An exposed β-strand poses an awkward chemical problem. Its backbone offers hydrogen bonds, but water satisfies those too, so a binder has to pair with the strand while also fitting the side chains around it. On this target, an antibiotic biosynthesis monooxygenase from Saccharopolyspora, the strand lay beside a partly charged helix and a proline-rich loop, and the binder facing it was a nanobody. All structures and changes in binding described here were computed rather than measured.

Target sequence: MRGIDEVVPGIERPGLVRYRLRGSIVAPDQRPANLVAVRTVDTDGHDAARHLVTDVHDRIAGPPLPQGLVAAHFHISTDGTRVLLYEEWTDAESATTSTHHTEPLTPSNLYHLHRSLTRVS

Starting nanobody: QVQLVESGGGSVQAGGSLRLSCAASGSIDPIYGAGWYRQAPGKQRELVAAINGRGKTDYADFVKGRFTISRDNAKNTVYLQMNSLKPEDTAVYYCKAALRNLRGFIVTTLYWGQGTQVTVSS

Folding the sequences together gives this model.
Amino acid sequence: MRGIDEVVPGIERPGLVRYRLRGSIVAPDQRPANLVAVRTVDTDGHDAARHLVTDVHDRIAGPPLPQGLVAAHFHISTDGTRVLLYEEWTDAESATTSTHHTEPLTPSNLYHLHRSLTRVS
Amino acid sequence: QVQLVESGGGSVQAGGSLRLSCAASGSIDPIYGAGWYRQAPGKQRELVAAINGRGKTDYADFVKGRFTISRDNAKNTVYLQMNSLKPEDTAVYYCKAALRNLRGFIVTTLYWGQGTQVTVSS
């Protein structure tokens, strides 16, 4: 696999979405997160995105929090057309039986966190 | 560093009243919402009452109108007024509060208090 030793750096690919963190809910629980849920929705500009973040944040934020929620991080795309919610959960059952709807954010992928501390050495 | 300080616990006869307080220390961040939980020996910690950032309250069924959660934003303090106390209310009571760290950007962090003992004698 030779002959491509020089790649043009800095070429941005179409369809990449840049996000900025705009809100968080953090529960410094002793139990570690084992699952991530990612949810998204398109929005009609920055004001709509900010209102959505506030509304969903208030529906989730406790007390009480949904059982098993470790953290939720709300991101708005730099062009204001998309909201991304990154949720950390202790287990899949908790993530799927939440007592609050995250509408209009669509259900999205669930990922198990295989947290191995990679030994450097 | 943020600390939640509970006060108002103690011993009381059945039928009596106590008022628990929970105040944030070490931060000017306002309490966005809070809940009171209790744990008796050998039992799991259970929700007693909660108040969210919009002022909506929620009570466990066993409260049956005897307890009232409230909030004083000027003092950054949450209260639990406990009336008609029964021996089965004996437990350590914990405050859990959600504090907002940033104005204009919503960062809400939840903290536990250290707990305060409530003992109700028959």
């Amino acid at each position: 696999m030779r002959g491509i030793d020089e790649v043009v750096p800095g070429i941005e690919r179409p369809g990449l979405v840049r996000y900025r963190l705009r809100g968080s809910i953090v529960a410094p629980d002793q139990r570690p997160a084992n699952l991530v849920a990612v949810r998204t929705v398109d929005t009609d500009g920055h004001d709509a995105a900010r209102h959505l973040v506030t509304d969903v944040h208030d529906r989730i934020a406790g007390p009480p929090l949904p059982q098993g929620l470790v953290a939720a991080h709300f991101h708005i795309s730099t062009d204001g057309t998309r909201v991304l919610l990154y949720e950390e959960w202790t287990d899949a059952e908790s993530a799927t039986t939440s007592t609050h709807h995250t509408e209009p954010l669509t259900p999205s992928n669930l990922y198990h966190l295989h947290r191995s501390l990679t030994r450097v050495s | 560093q943020v600390q939640l300080v509970e006060s108002g616990g103690g011993s009381v006869q059945a039928g009596g009243s106590l008022r628990l307080s929970c105040a944030a220390s070490g931060s000017i961040d306002p309490i966005y919402g809070a809940g009171w939980y209790r744990q008796a020996p050998g039992k799991q910690r259970e929700l007693v009452a909660a108040i969210n950032g919009r002022g909506k309250t929620d009570y466990a069924d066993f409260v049956k109108g005897r307890f009232t959660i409230s909030r004083d934003n000027a003092k950054n303090t949450v209260y639990l007024q406990m009336n008609s106390l029964k021996p089965e209310d004996t437990a350590v009571y914990y405050c859990k509060a959600a504090l907002r760290n940033l104005r204009g950007f919503i960062v809400t962090t939840l903290y536990w208090g250290q707990g305060t003992q409530v003992t109700v004698s028959s």

Residues are numbered sequentially along each chain, not by an antibody scheme. At the start, the nanobody's CDR3 loop paired with the target strand at R22, S24 and V26, while its Y32, R54 and R100 converged on D58 of the target helix. A script chose the substitutions, applying each pair to the best design so far, the parent.

## Design 1: G35W and I106Y

G35 in CDR1 only grazed target P63. I106 in CDR3 made backbone hydrogen bonds to target R22 and S24 and rested against T54 and H57. Predicted affinity fell sharply, and no reliable binding pose emerged. Either new aromatic ring may have been too bulky for its place.

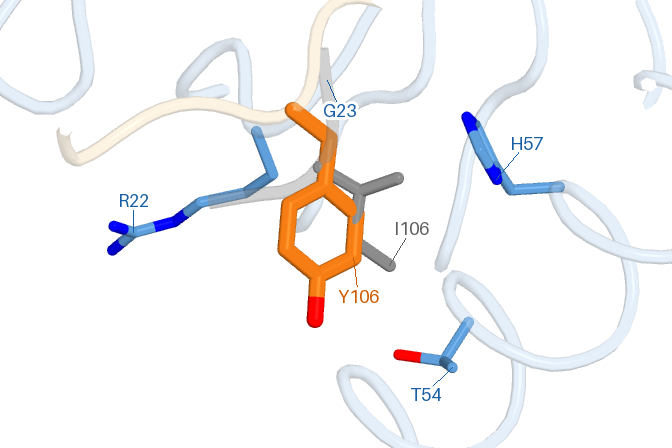
I106Y beside target R22, G23, T54 and H57, with the old side chain in gray, the new one in orange and the target residues in blue. Dashes in these pictures mark polar contacts in a single prediction; the text follows the consensus of the predictions, so the two can differ.

## Design 2: T108N and L110V

Both CDR3 residues paired with the target backbone, T108 at S24 and V26, and L110 at V26. T108 also hydrogen-bonded to target H57, and L110 leaned on target L65. The design came out far behind in the prediction and could not be placed with confidence. Asparagine suits a strand less well than threonine, and valine has less reach than leucine, so either could have loosened the pairing.

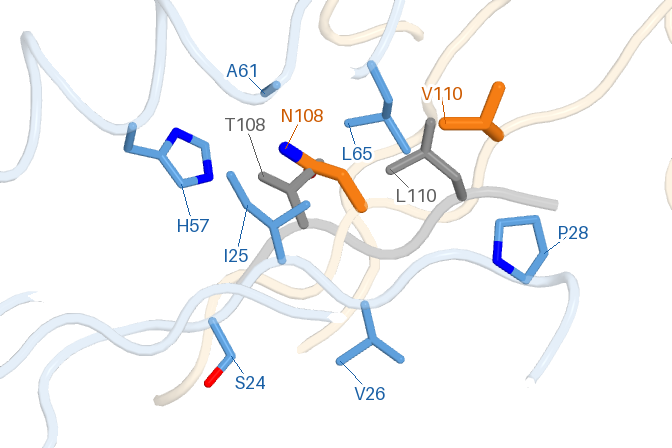
T108N and L110V, with target S24 to V26, H57 and L65.

## Design 3: I106Y and L110F

Aromatic rings replaced I106, which lay against the target helix, and L110, which touched target L65. Computed binding went down. With no dependable pose to inspect, crowding along the paired segment was only a plausible explanation.

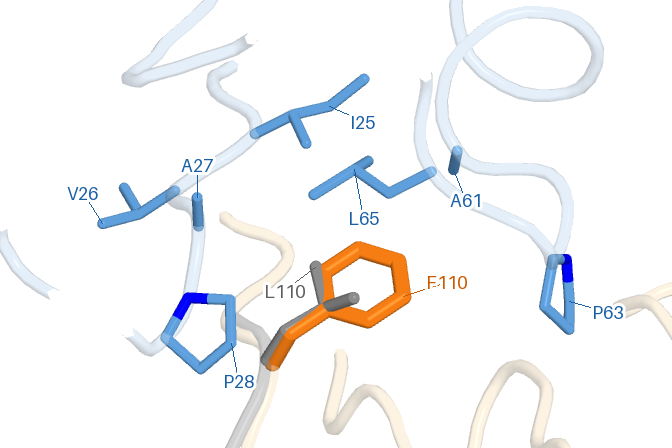
L110F among target I25 to P28, P63 and L65.

## Design 4: R100H and T108L

In the parent, R100 formed a salt bridge with target D58, and T108 hydrogen-bonded to the target strand and H57. Predicted affinity decreased steeply, leaving the pose uncertain. Histidine, shorter and mostly uncharged, was probably a poor stand-in for arginine, and leucine may have needed more room than threonine.

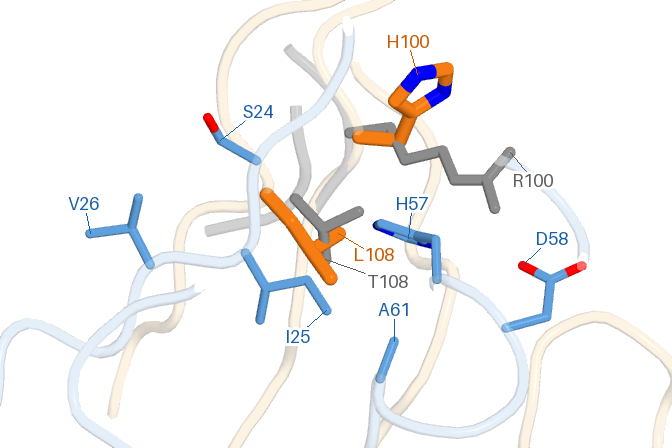
T108L and R100H, with the variant overlaid on the parent's pose near target S24 to V26, H57 and D58.

## Design 5: Y32F and V107F

Y32 in CDR1 hydrogen-bonded to target D58 and lay against A61, while V107 in CDR3 scarcely reached target S24. This design came out ahead in the prediction and became the parent.

F32 gave up the hydrogen bond but still sat against target D58 and A61. F107 covered target S24 and V26, and the neighbouring T108 gained packing with target I25 and H57. A ring spread across the strand probably buried more surface, although the two substitutions were not tested separately.

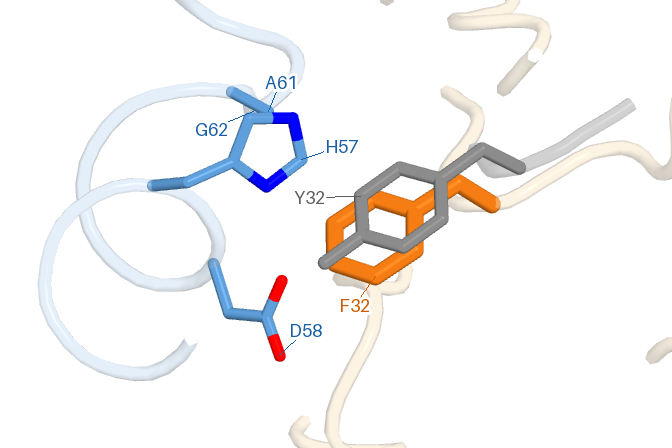
Y32F beside target H57, D58, A61 and G62.

## Design 6: G33L and T108K

G33 in CDR1 brushed target G62 and P63, and T108 sat between target I25 and H57. The result was far inferior by the score, with no convincing complex. Both substitutions put much longer side chains close to the target, where space may have been short.

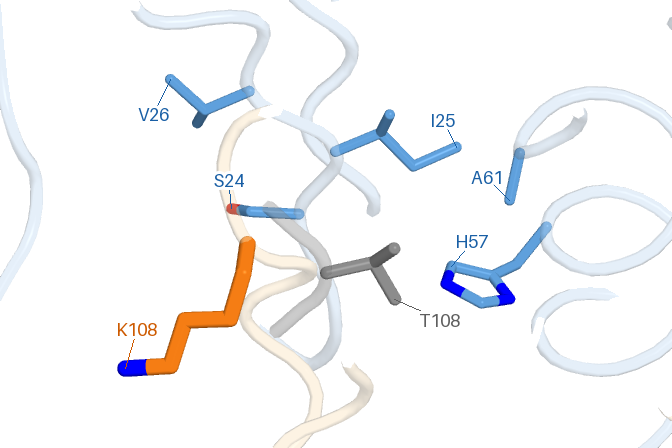
T108K, with the variant superimposed on the parent's pose, near target S24 to V26, H57 and A61.

## Design 7: N52D and G53N

Neither of these CDR2 residues had a lasting contact with the target. Predicted affinity rose, and both substitutions were carried forward.

D52 now touched target P63, as did the nanobody's A50, while N53 still had no steady partner. The nanobody's K96 gained packing against target L65 and a hydrogen bond to the P66 backbone, and L110 lost its contact with target L65. The new acid formed no salt bridge with the target, so the gain may have come from a small resettling against the loop.

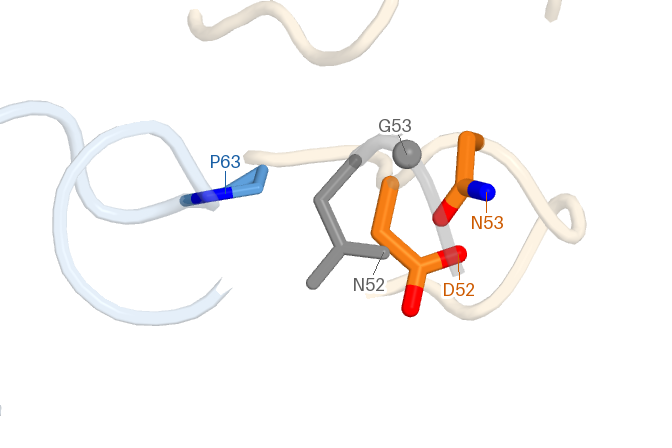
N52D and G53N near target P63.

## Design 8: G33A and I106L

G33 made glancing contact with target P63 and L65, and I106 still lay against target T54 and H57 while pairing with R22 and S24. Computed binding went up, making this the new parent.

A33 nestled against target G62 and P63. L106 kept its contacts with target S24, T54 and H57 and added V53. Its backbone bond to target R22 disappeared, as did a bond between the nanobody's W112 and target D29. Better nonpolar fit seems to have outweighed those losses, and a methyl group at position 33 may have filled a gap too small for leucine.

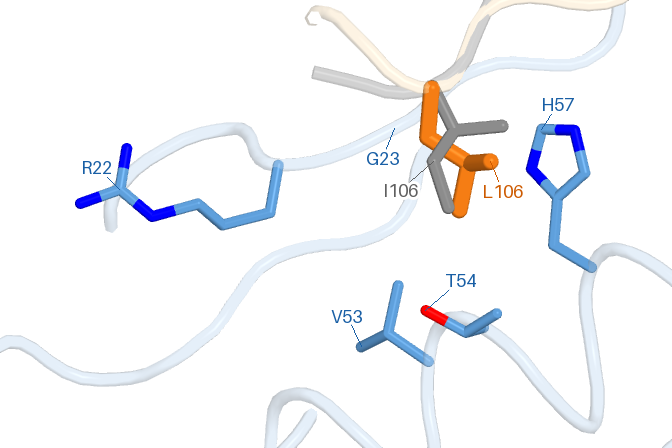
I106L with target R22, G23, V53, T54 and H57.

## Design 9: R100L and L110G

R100 held its salt bridge to target D58, and L110, still paired with target V26, now lay among I25, A27 and P66. Predicted affinity fell a long way. The nanobody adopted a different pose, with L100 against target V38 and G110 just reaching target P14. Removing a charge pair and a hydrophobic anchor together probably left too little to hold the original arrangement.

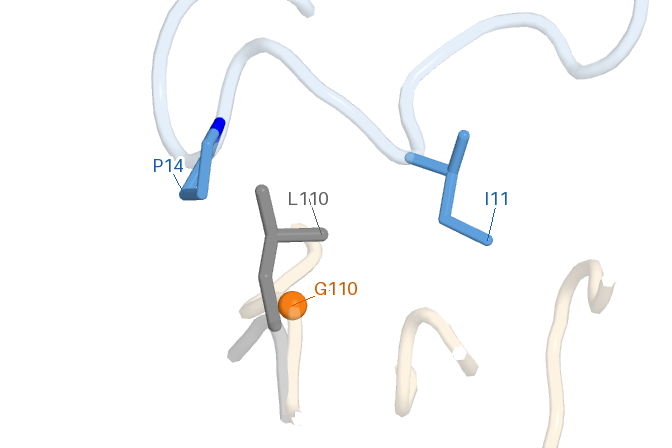
L110G near target I11 and P14, with the parent overlaid on the variant's pose.

## Design 10: D52E and F107Y

D52 rested on target P63, and F107 on target S24 and V26. The design came out well behind in the prediction, a large loss for such conservative chemistry.

E52 had no steady contact, whereas Y107 kept the same partners as phenylalanine. Elsewhere, L106 lost target T54 and T109 lost target V26. The longer acid or the added hydroxyl may have shifted the fit, but these contacts only partly explained the size of the drop.

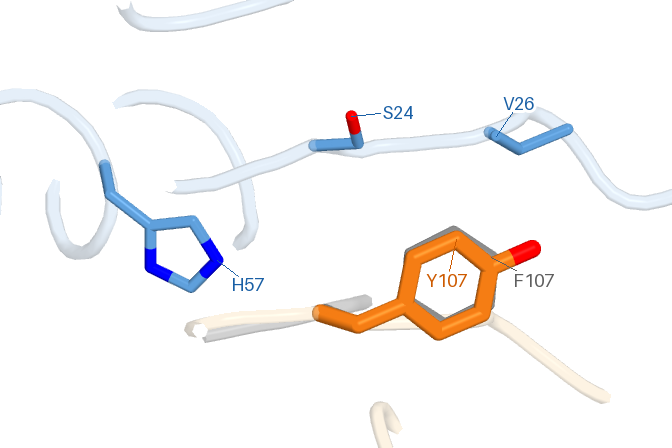
F107Y beside target S24, V26 and H57.

## Design 11: N101D and T108V

N101 had no stable target contact. T108 paired with the target strand, hydrogen-bonded to H57 and lay against H57 and A61. Computed binding was essentially unchanged, and the parent was retained.

D101 found no steady partner either. V108 lost the hydrogen bond to target H57 but kept the backbone pairing and fitted against I25, H57 and A61. Valine has nearly the shape of threonine, suggesting that a small, β-branched side chain mattered more here than the hydroxyl.

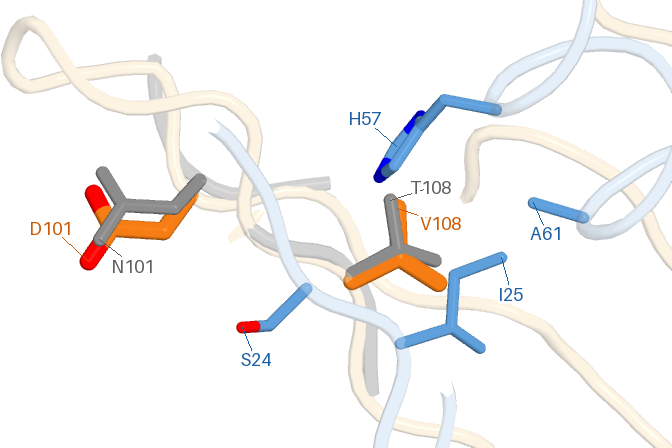
T108V and N101D, with target S24, I25, H57 and A61.

## Design 12: R100N and L106Y

The parent's R100 paired with the charge of target D58, and its L106 spanned target V53, T54 and H57. Predicted affinity decreased.

N100 only skimmed target H57. Y106 kept its backbone bond to target S24 but packed against H57 alone. F32 gained contact with target H57, while T108 lost target A61. The missing salt bridge and poorer coverage of the helix were both likely contributors.

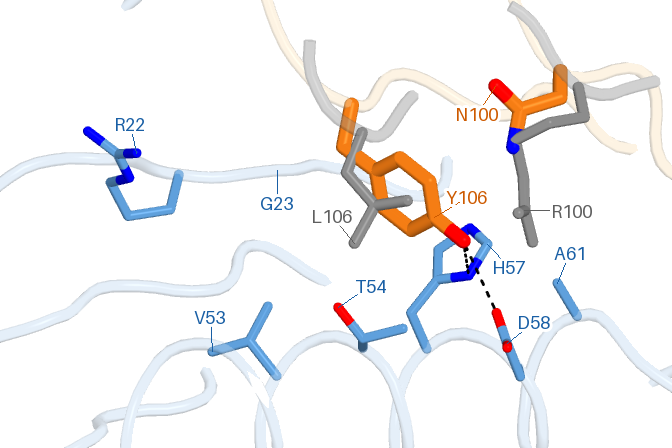
L106Y and R100N along target V53, T54, H57 and D58.

## Design 13: A34I and F107Y

A34 in CDR1 lightly touched target L65, and F107 lay across target S24 and V26. Computed binding went down sharply, and no trustworthy pose was found. Isoleucine may have crowded its surroundings, though a second large loss involving Y107 also cast suspicion on the hydroxyl.

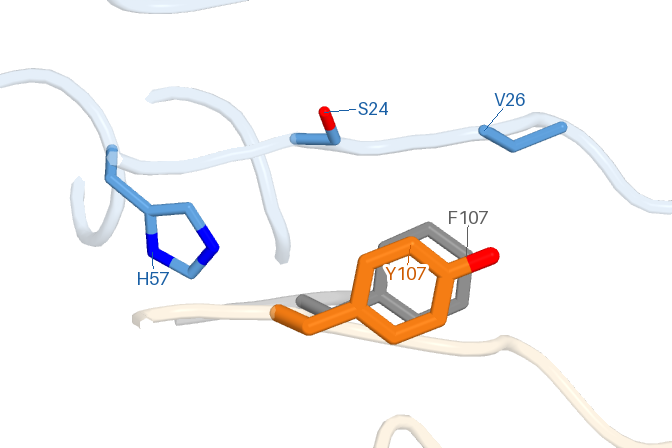
F107Y with target S24, V26 and H57.

## Design 14: F105Y and Y111F

These rings flanked the paired CDR3 segment, with F105 against target L21, R22 and G23, and Y111 against target P28. The design came out about level in the prediction, so the parent stayed.

Both rings kept their partners. R100 gained a hydrogen bond to target H57, and W112 regained its backbone bond to target D29, without a net benefit. The rings seemed to matter more than their hydroxyls.

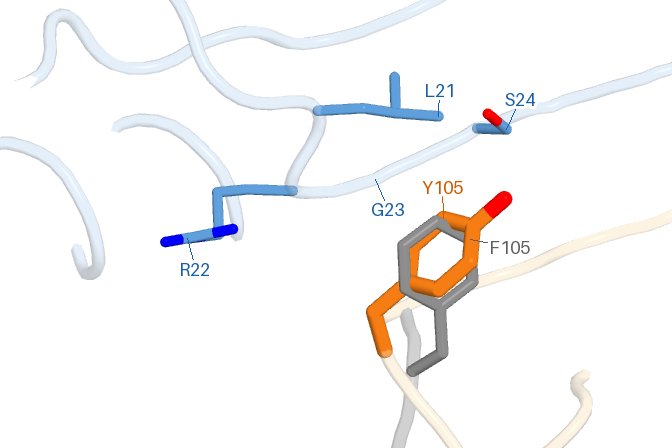
F105Y beside target L21 to S24.

## Design 15: F32H and L110F

F32 lay against target D58 and A61, and L110 against target I25, A27 and P66. By the score, this pair was far inferior, and its placement was uncertain. Histidine may have been too small or polar to replace F32, or the rigid ring at 110 may not have fitted where leucine did.

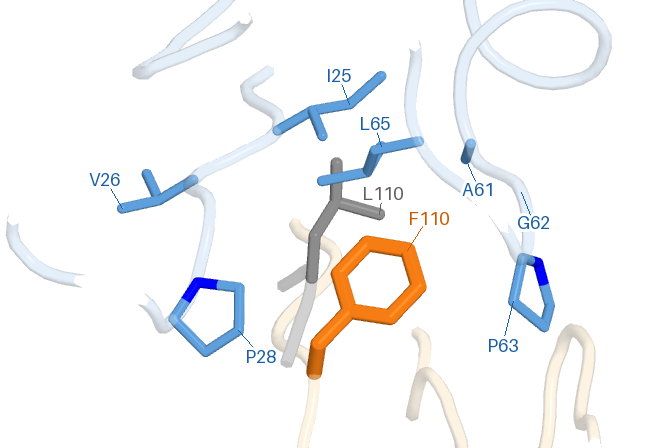
L110F near target I25, V26, P28, P63 and L65.

## Design 16: L106T and L110T

Both leucines bonded to the target strand through their backbones, with L106 reaching the helix and L110 contacting target I25, A27 and P66. Predicted affinity fell heavily, and no clear pose remained. Threonine suits strands, so the loss of nonpolar reach at one or both positions was the likelier cause.

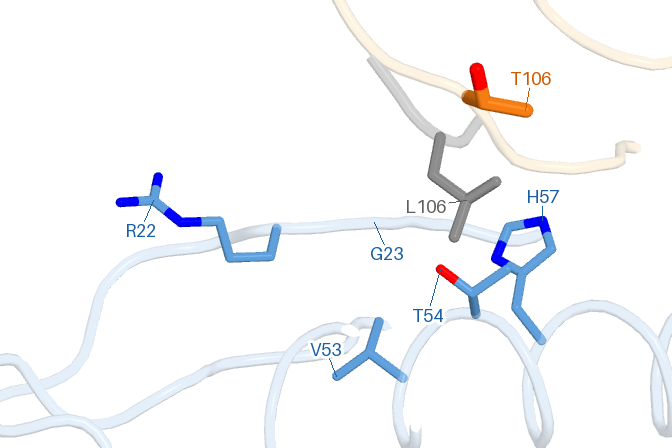
L106T, with the variant placed in the parent's pose, near target V53, T54 and H57.

## Design 17: F107Y and T108G

F107 covered target S24 and V26, while T108 paired with their backbone and touched target H57 and A61. The design finished far behind in the prediction, without a credible pose. Glycine could have removed packing and made the strand floppier, but Y107, never tested alone, may have shared the blame.

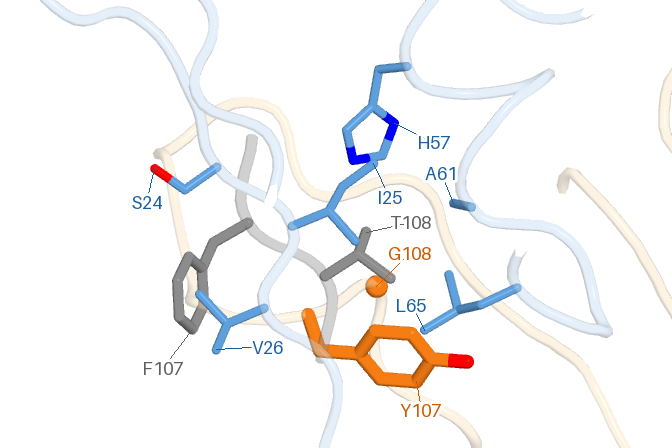
T108G and F107Y with target S24 to V26, H57, A61 and L65.

## What this target wants from a binder

The best design overall was design 8, carrying Y32F, G33A, N52D, G53N, I106L and V107F. Its predicted affinity was far above that of the start, and its interface was modelled with confidence.

Final nanobody: QVQLVESGGGSVQAGGSLRLSCAASGSIDPIFAAGWYRQAPGKQRELVAAIDNRGKTDYADFVKGRFTISRDNAKNTVYLQMNSLKPEDTAVYYCKAALRNLRGFLFTTLYWGQGTQVTVSS

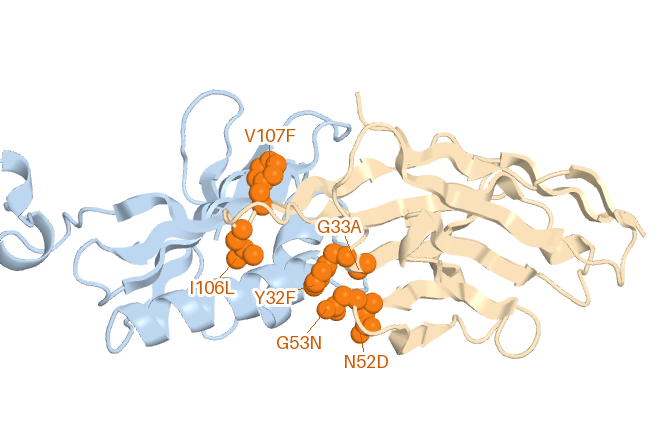
The whole final complex, with the target in pale blue, the nanobody in pale orange and side chains that differ from the start as orange spheres.

The predictions favored a CDR3 strand paired with target S24 and V26 through nanobody positions 106, 108 and 110. Its preferred side chains were leucine at 106 against the helix, phenylalanine at 107 across the strand, compact threonine or valine at 108, and leucine at 110 between strand and loop. Around this core, they favored nanobody R100 opposite target D58, F32 on the helix, and the small A33 and D52 against target P63. Either phenylalanine or tyrosine appeared acceptable at 105 and 111.

Because substitutions came in pairs, each single-position preference remains an inference. Predicted binding suffered in designs that replaced R100 or L110, put tyrosine or threonine at 106, put tyrosine at 107, or gave 108 a longer side chain or none. It also suffered in those with histidine at 32, glutamate at 52 or bulky residues at 33 to 35. Overall, the predictions favored keeping the central backbone pairing and the R100 salt bridge, and surrounding them with closely fitted nonpolar side chains.